The binder covers a helical surface near the C-terminus of its target, a phosphopantetheine-binding protein from Flavobacteriaceae. Exposed hydrophobic side chains lie here among lysines and other polar groups, facing an 80-residue helical minibinder.

Target sequence: SSADVIQLEYIAPTDEIEEKLVAIWEDILGLEKIGVTDNFFELGGNSLKATVLINRINRAFDTRFSIQDLYKTQDIIGVSKKLKFIVFQNQLAVETADDLDEILI

Starting binder sequence: SEAYEKLKKAAEKLEEIKEELIAKKKPPKIIKYAHDFIEFLKYILERAENGAEGAEDDLEEMLSFTKNMNIIGYFKRHLN

The two are predicted to dock like this:
């Protein structure tokens, strides 16, 4: 079918965070079938929509994801990886058992 | 860069630690944290390899975080 090339480029979400991000992307951009590697700005995102997106992400995940983070990642895979890192950062800070001086790389 | 090489070594060490956590059947949550952190390190390293704007600053920030928070030690302590 004529859609085979599009499906070869389409990468579906594979976890709950990616699924939630796809829903947010689709709502803000007014699109459907957004793949996790589709660039937000190439899909019609702009500075105003980016601000809305960031606020939605931070509310949904209780994080402090920044506009600069979005400009560096630009797709759902990158945003997802950054969000997972932020979640780990927050958990580490809560534990307060931080022995920074014991082990070096 | 120096930051790149140090972070690459850190990612390799963390992979070894993650494999030990799995072999010792440690809680899935700590293994998931190790996996996610390593994947983020790889993402940052890949951006630097591709010449992405700001990648060197990101490497320096991430190296500083990894050292200051003793990430290697954090995961090693969960092996006990």
């Amino acid at each position: 079918s004529s859609a085979d090339v599009i499906q070869l480029e389409y990468i579906a979400p594979t976890d709950e965070i990616e699924e939630k991000l796809v829903a947010i992307w689709e709502d803000i951009l007014g699109l459907e079938k957004i793949g996790v590697t589709d660039n937000f700005f190439e899909l019609g995102g702009n500075s105003l929509k980016a601000t809305v997106l960031i606020n939605r992400i931070n509310r949904a995940f209780d994080t402090r994801f920044s506009i600069q983070d979005l400009y560096k990642t630009q797709d759902i895979i990158g945003v997802s990886k950054k969000l997972k890192f932020i979640v780990f950062q927050n958990q580490l800070a809560v534990e307060t058992a931080d022995d920074l001086d014991e082990i070096l790389i | 860069s120096e930051a790149y090489e140090k972070l690459k070594k850190a990612a390799e060490k963390l992979e070894e630690i993650k494999e030990e956590l799995i072999a010792k059947k440690k809680p899935p949550k700590i293994i998931k944290y190790a996996h996610d952190f390593i994947e983020f390190l790889k993402y940052i390293l890949e951006r630097a390899e591709n010449g992405a704007e700001g990648a060197e600053d990101d490497l320096e920030e991430m190296l500083s975080f990894t050292k200051n928070m003793n990430i290697i030690g954090y995961f090693k302590r969960h092996l006990n």

On the target, this surface runs from K72 and T73, past G78, K81, K82 and K84, to F85, F88, Q89, Q91, L92 and E95. The binder meets it with helices 2, 3 and 4. All structures and binding changes described here are computed, and none has been checked by experiment.

Every mutation is in the binder. Each design is made from, and compared with, the best one so far, called the template.

## Design 1: K6M

What happens when K6M replaces a lysine in helix 1 with methionine?

Prediction: Binding is essentially unchanged. Neither side chain makes lasting contact with the target, so removing the charge probably matters little to the interface. The starting design remains the template.

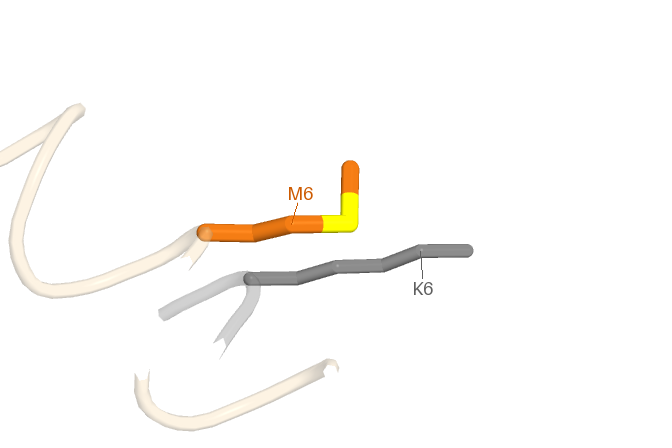
K6M has no target residue near enough to draw; close-ups show the old side chain in gray, the new one in orange and target residues in blue. Throughout, dashed lines are the polar contacts of just the one model drawn; the discussion ignores those that don't recur across predictions.

## Design 2: A10S and F65L

How does the binder fare with A10S in helix 1 and F65L in helix 3?

Prediction: It is expected to be a far weaker binder, and no reliable complex emerges. In the template, binder F65 rests against target F85 and Q89, while A10 has no regular target partner. Losing the aromatic ring is a plausible cause, but serine could also unsettle helix 1. Neither mutation is kept.

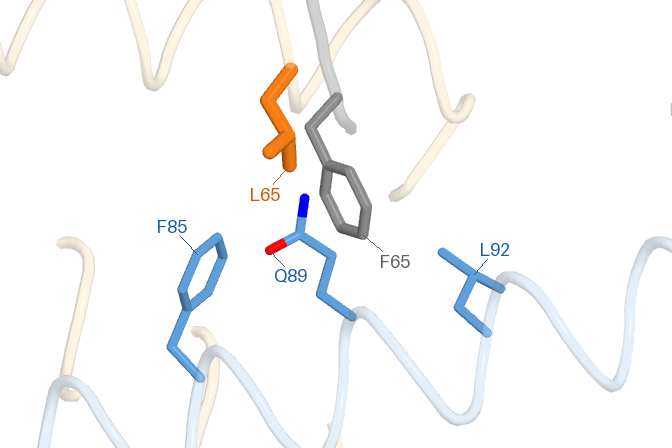
F65L is shown with target F85, Q89 and L92.

## Design 3: F37V and M69H

What do F37V in helix 2 and M69H in helix 3 do together?

Prediction: The design is predicted to bind more tightly. The smaller V37 keeps target F88 but gives up F85, and H69 lies against target L92 as methionine did. Binder F65 now also reaches target F88 and L92, while binder F40 loses target K81. A smaller residue at 37 may let its neighbours settle differently, though neither mutation can be credited alone. Both enter the template.

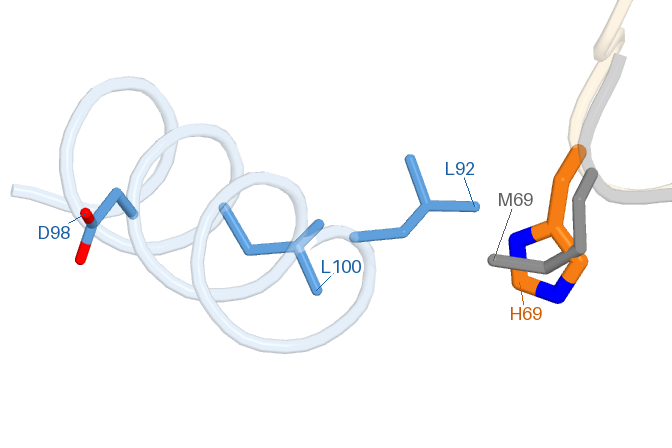
M69H is shown with target L92, D98 and L100.

## Design 4: R47W

What is the effect of R47W, a tryptophan for an arginine in helix 2?

Prediction: Predicted binding is weaker. Binder R47 lies along target K72 and hydrogen-bonds to its backbone. Tryptophan touches both K72 and T73 of the target, but the hydrogen bond is gone. The long, flexible donor seems to be worth more here than a broad ring, and R47 stays.

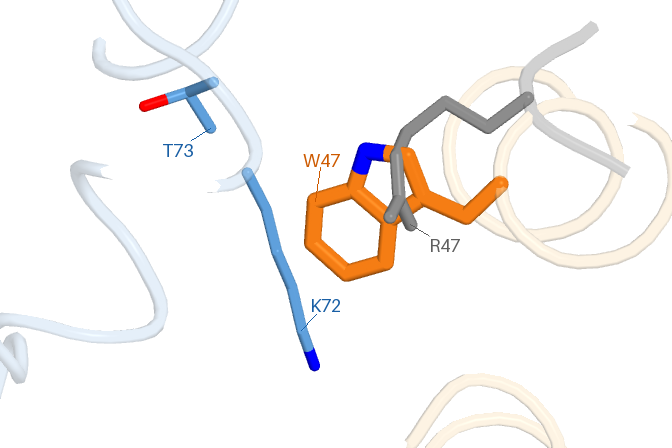
R47W appears beside target K72 and T73.

## Design 5: H69M and Y74R

What follows from H69M, restoring the original methionine, together with Y74R in helix 4?

Prediction: This pair is predicted to bind more weakly. Either residue at 69 touches target L92. Binder Y74 sits against target F88, L92 and E95 and hydrogen-bonds to E95, whereas arginine keeps only L92 of these, adding target L104 and a hydrogen bond to the backbone of I103. Binder H78 also meets L104, and binder F40 regains target K81. These gains may not repay the loss of tyrosine, although the reversal at 69 could contribute. The template is unchanged.

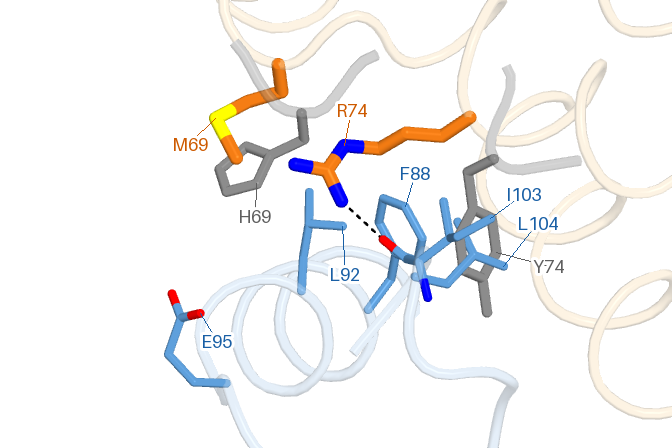
Y74R and H69M are drawn with target F88, L92, E95, I103 and L104.

## Design 6: F40W

How does F40W, enlarging an aromatic ring in helix 2, affect the design?

Prediction: Predicted binding is stronger. Binder F40 touches target K82 and F85, and tryptophan retains both while extending to K81. Lysines are charged only at their tips, so the wider ring probably covers their hydrocarbon stems while staying against the phenylalanine. W40 joins the template.

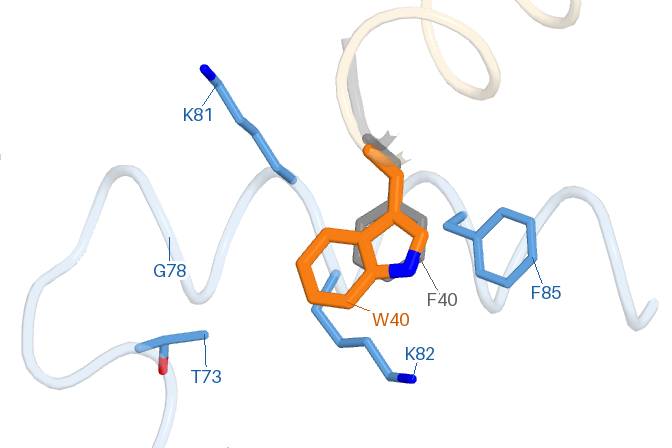
F40W is shown among target T73, G78, K81, K82 and F85.

## Design 7: I71Q

What happens when I71Q puts a polar amide in helix 4?

Prediction: The design is predicted to bind much more weakly. Isoleucine and glutamine both touch target F88, so the contacts do not explain the drop. An amide may be poorly suited to these hydrophobic surroundings, or isoleucine may support the binder's own packing. I71 is retained.

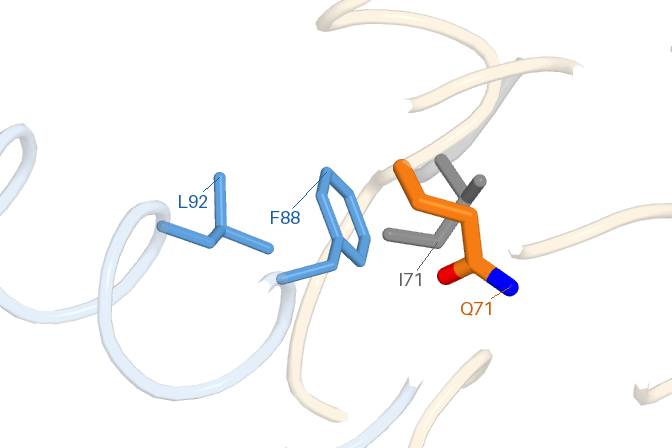
I71Q is pictured with target F88 and L92.

## Design 8: Y33D

What does Y33D, a short acid in place of a ring in helix 2, do?

Prediction: It is expected to make a weaker binder. Binder Y33 spans target F88 and Q91, but aspartate reaches only F88, and binder Y74 no longer packs against target E95. On this template, the shorter, charged side chain probably covers the patch less well. The mutation is dropped.

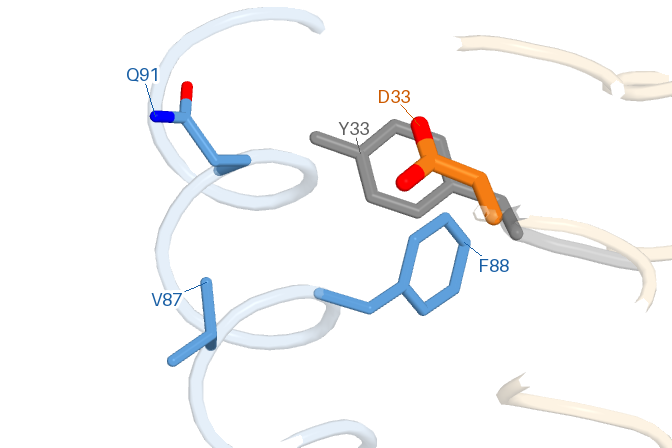
Y33D is shown near target V87, F88 and Q91.

## Design 9: W40R and F65S

How does the design respond to W40R in helix 2 and F65S in helix 3?

Prediction: Predicted binding is far weaker, with no dependable placement on the target. In the template, binder W40 covers target K81, K82 and F85, and binder F65 covers F85, F88, Q89 and L92. The pair removes both rings from around F85 and puts a positive charge near the lysines. Either mutation could be responsible, and neither is kept.

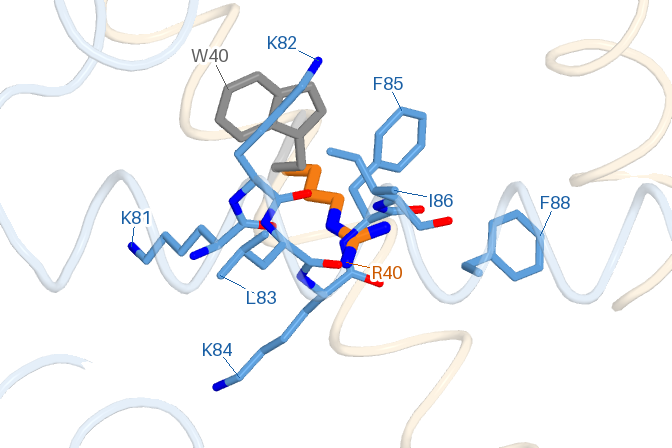
W40R, laid onto the template's pose, is shown with target residues including K81, K82 and F85.

## Design 10: Y33F

What comes of Y33F, which removes only a hydroxyl group?

Prediction: Expected binding stays about the same. Phenylalanine meets target F88 and Q91 just as tyrosine does, and binder W40 picks up target T73. Alongside Y33D, this suggests that the ring matters more than the hydroxyl. The template keeps Y33.

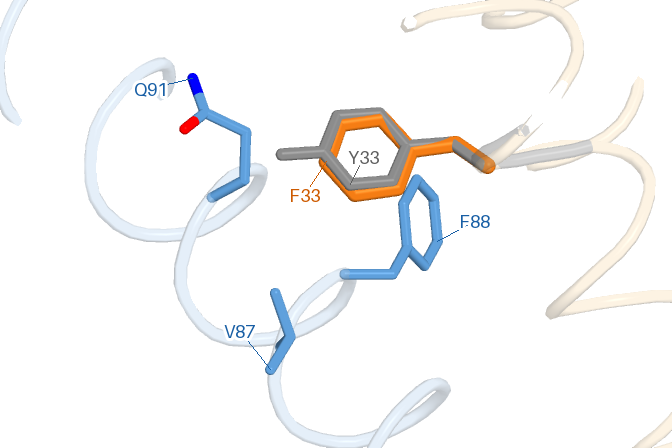
Y33F appears with target V87, F88 and Q91.

## Design 11: E39D

What happens when E39D shortens an acidic side chain in helix 2?

Prediction: There is little change in predicted binding. Binder E39 forms a salt bridge with target K81, and aspartate preserves it while also lying against that lysine. The flexible lysine can apparently accommodate either length. E39 remains in the template.

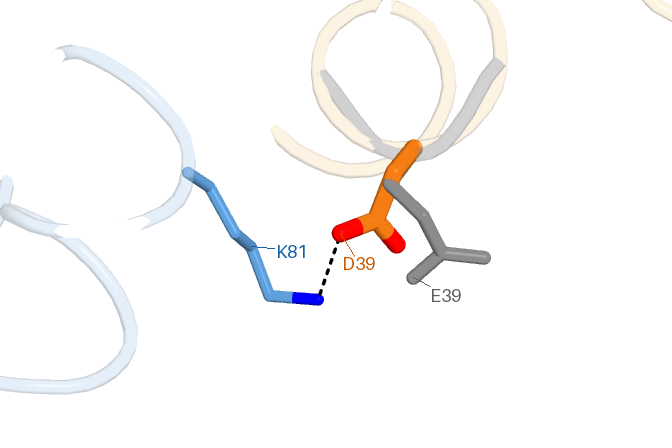
E39D is drawn next to target K81.

## Design 12: D36E and E39K

What is the result of combining D36E and E39K in helix 2?

Prediction: The binder is predicted to bind far more weakly, and its position becomes uncertain. In the template, binder D36 touches target K84 and binder E39 pairs with target K81. D36E preserves the charge, whereas E39K turns an attraction into a likely repulsion. The reversal is the more obvious suspect, but it is not tested alone. Both mutations are discarded.

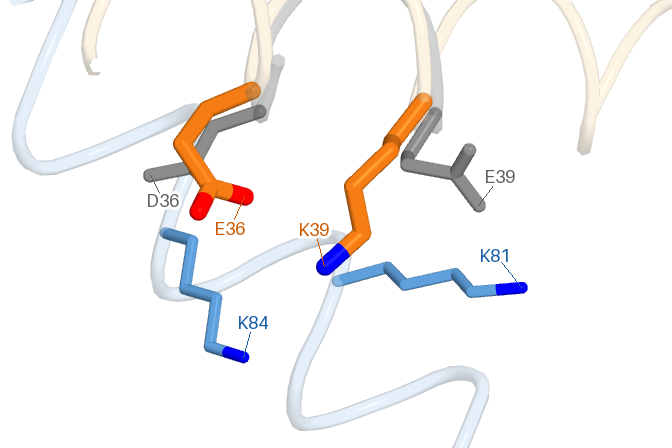
D36E and E39K are shown with target K81 and K84.

## Design 13: M62L and F65W

How do M62L and F65W, both in helix 3, work out?

Prediction: The result is expected to be a stronger binder. L62 touches target F85 as methionine did, and W65 keeps target F85, F88 and Q89 but loses L92. Elsewhere, binder W40 reaches target T73, binder Y43 gains a hydrogen bond to the T73 backbone, and binder I71 leaves target F88. The pair may improve the fit around F85 and reseat helix 2, though their separate shares are unknown. Both pass into the template.

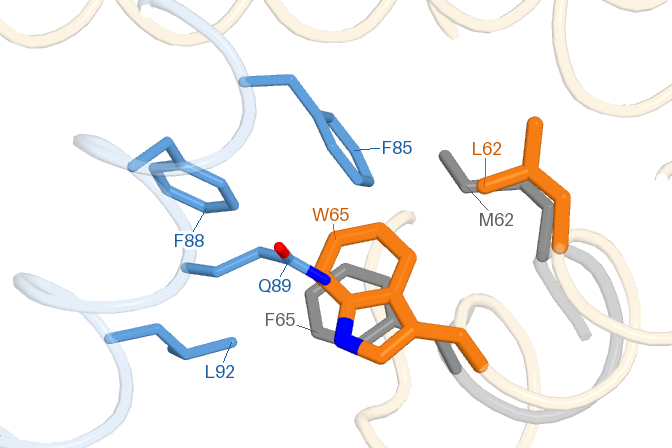
F65W and M62L are pictured with target F85, F88, Q89 and L92.

## Design 14: W40D and Y43L

What do W40D and Y43L do when made together in helix 2?

Prediction: Predicted binding is much weaker, and no trustworthy complex forms. Binder W40 covers target T73, K81, K82 and F85, while binder Y43 touches target T73 and G78 and hydrogen-bonds to the T73 backbone. Aspartate might suit the lysines in charge, but it offers little hydrophobic surface, and leucine has no hydroxyl to bond with. Either loss could explain the outcome. The template stands.

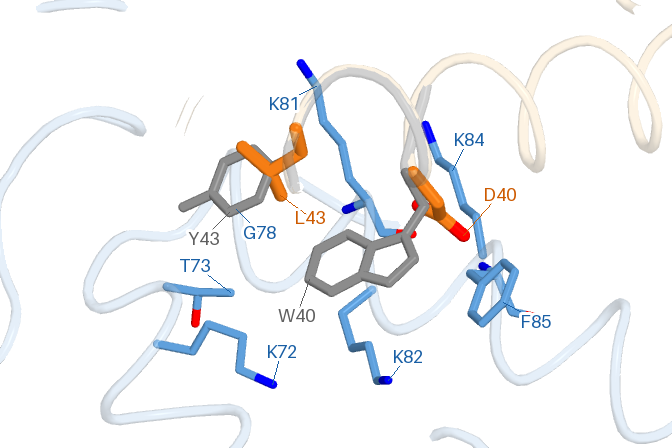
W40D and Y43L, laid onto the template's pose, are shown with target residues including T73, G78, K81, K82 and F85.

## Design 15: H69Y and Y74I

How does the binder fare with H69Y in helix 3 and Y74I in helix 4?

Prediction: It is predicted to bind more weakly. Y69 maintains the contact with target L92. I74 also touches L92 but loses tyrosine's hold on target F88 and E95, hydrogen bond included. Binder H78 gains target L104, and binder Y33 loses target Q91. As in design 5, the loss of Y74 is a plausible cause, but position 69 changes too. Neither mutation is adopted.

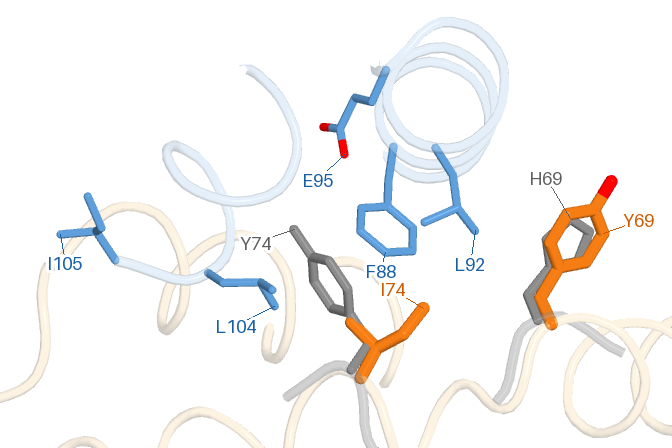
Y74I and H69Y are drawn with target F88, L92, E95, L104 and I105.

## Design 16: E39F and Y74M

What follows from E39F in helix 2 and Y74M in helix 4?

Prediction: This is expected to be a much weaker binder, with no convincing bound arrangement. Phenylalanine cannot form the salt bridge from binder E39 to target K81, and methionine cannot replace the hydrogen bond from binder Y74 to target E95. Removing polar links at well-separated points may be too costly, though their roles cannot be told apart. The template keeps E39 and Y74.

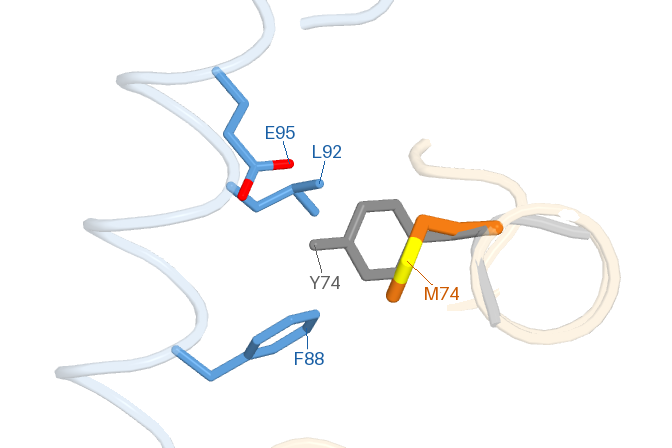
Y74M, laid onto the template's pose, is shown with target F88, L92 and E95.

## Design 17: Y33D and Y43F

What happens when Y33D is paired with Y43F in helix 2?

Prediction: Predicted binding is roughly level with the template. D33 keeps target F88 but loses Q91, which binder K29 now hydrogen-bonds to. F43 gives up target G78 and the hydrogen bond to the T73 backbone, lying against target K72 and T73 instead. Binder Y74 again stops packing against target E95. Y33D alone weakens predicted binding in design 8, but the template has since changed, so Y43F cannot be credited with a rescue. Neither mutation is carried forward.

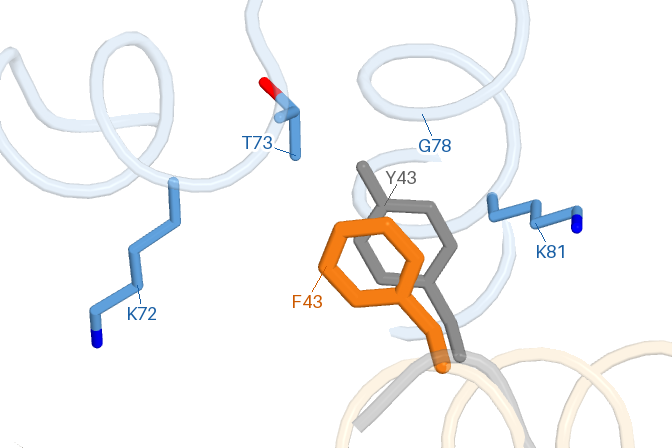
Y43F appears with target K72, T73, G78 and K81.

## The best design and what the target wants

Design 13 is the best overall. It carries F37V, F40W, M62L, F65W and M69H, and is predicted to bind far more tightly than the starting design, with a confidently modelled interface.

Final binder sequence: SEAYEKLKKAAEKLEEIKEELIAKKKPPKIIKYAHDVIEWLKYILERAENGAEGAEDDLEELLSWTKNHNIIGYFKRHLN

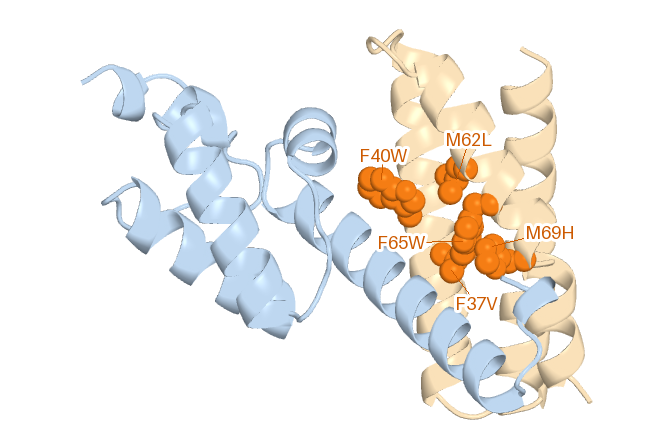
The whole final complex shows the target in pale blue, the binder in pale orange and the side chains that differ from the start as orange spheres.

The predictions favor large aromatic side chains around target F85 and F88. Tryptophan at binder position 40 helps by itself, and tryptophan at 65 helps in combination with L62. The smaller V37 fits alongside them, having arrived with H69, which touches target L92. Position 71 prefers isoleucine to glutamine. Either tyrosine or phenylalanine serves at 33, where the cost of aspartate appears to depend on the rest of the design.

Around this centre, the predictions favor an acid at binder position 39 for target K81, arginine at 47 for the target K72 backbone, and tyrosine at 74 for target F88, L92 and E95, although 39 loses its charge and 74 its tyrosine only in paired mutations. Position 43 appears to accept a ring without its hydroxyl. Binder D58 and F75 contact target K72 and F88 respectively, but are never varied.

The predictions argue against a polar amide at binder position 71, tryptophan at 47 and, on the evidence of pairs, small or charged replacements for the rings at 40 and 65 or a positive charge facing target K81.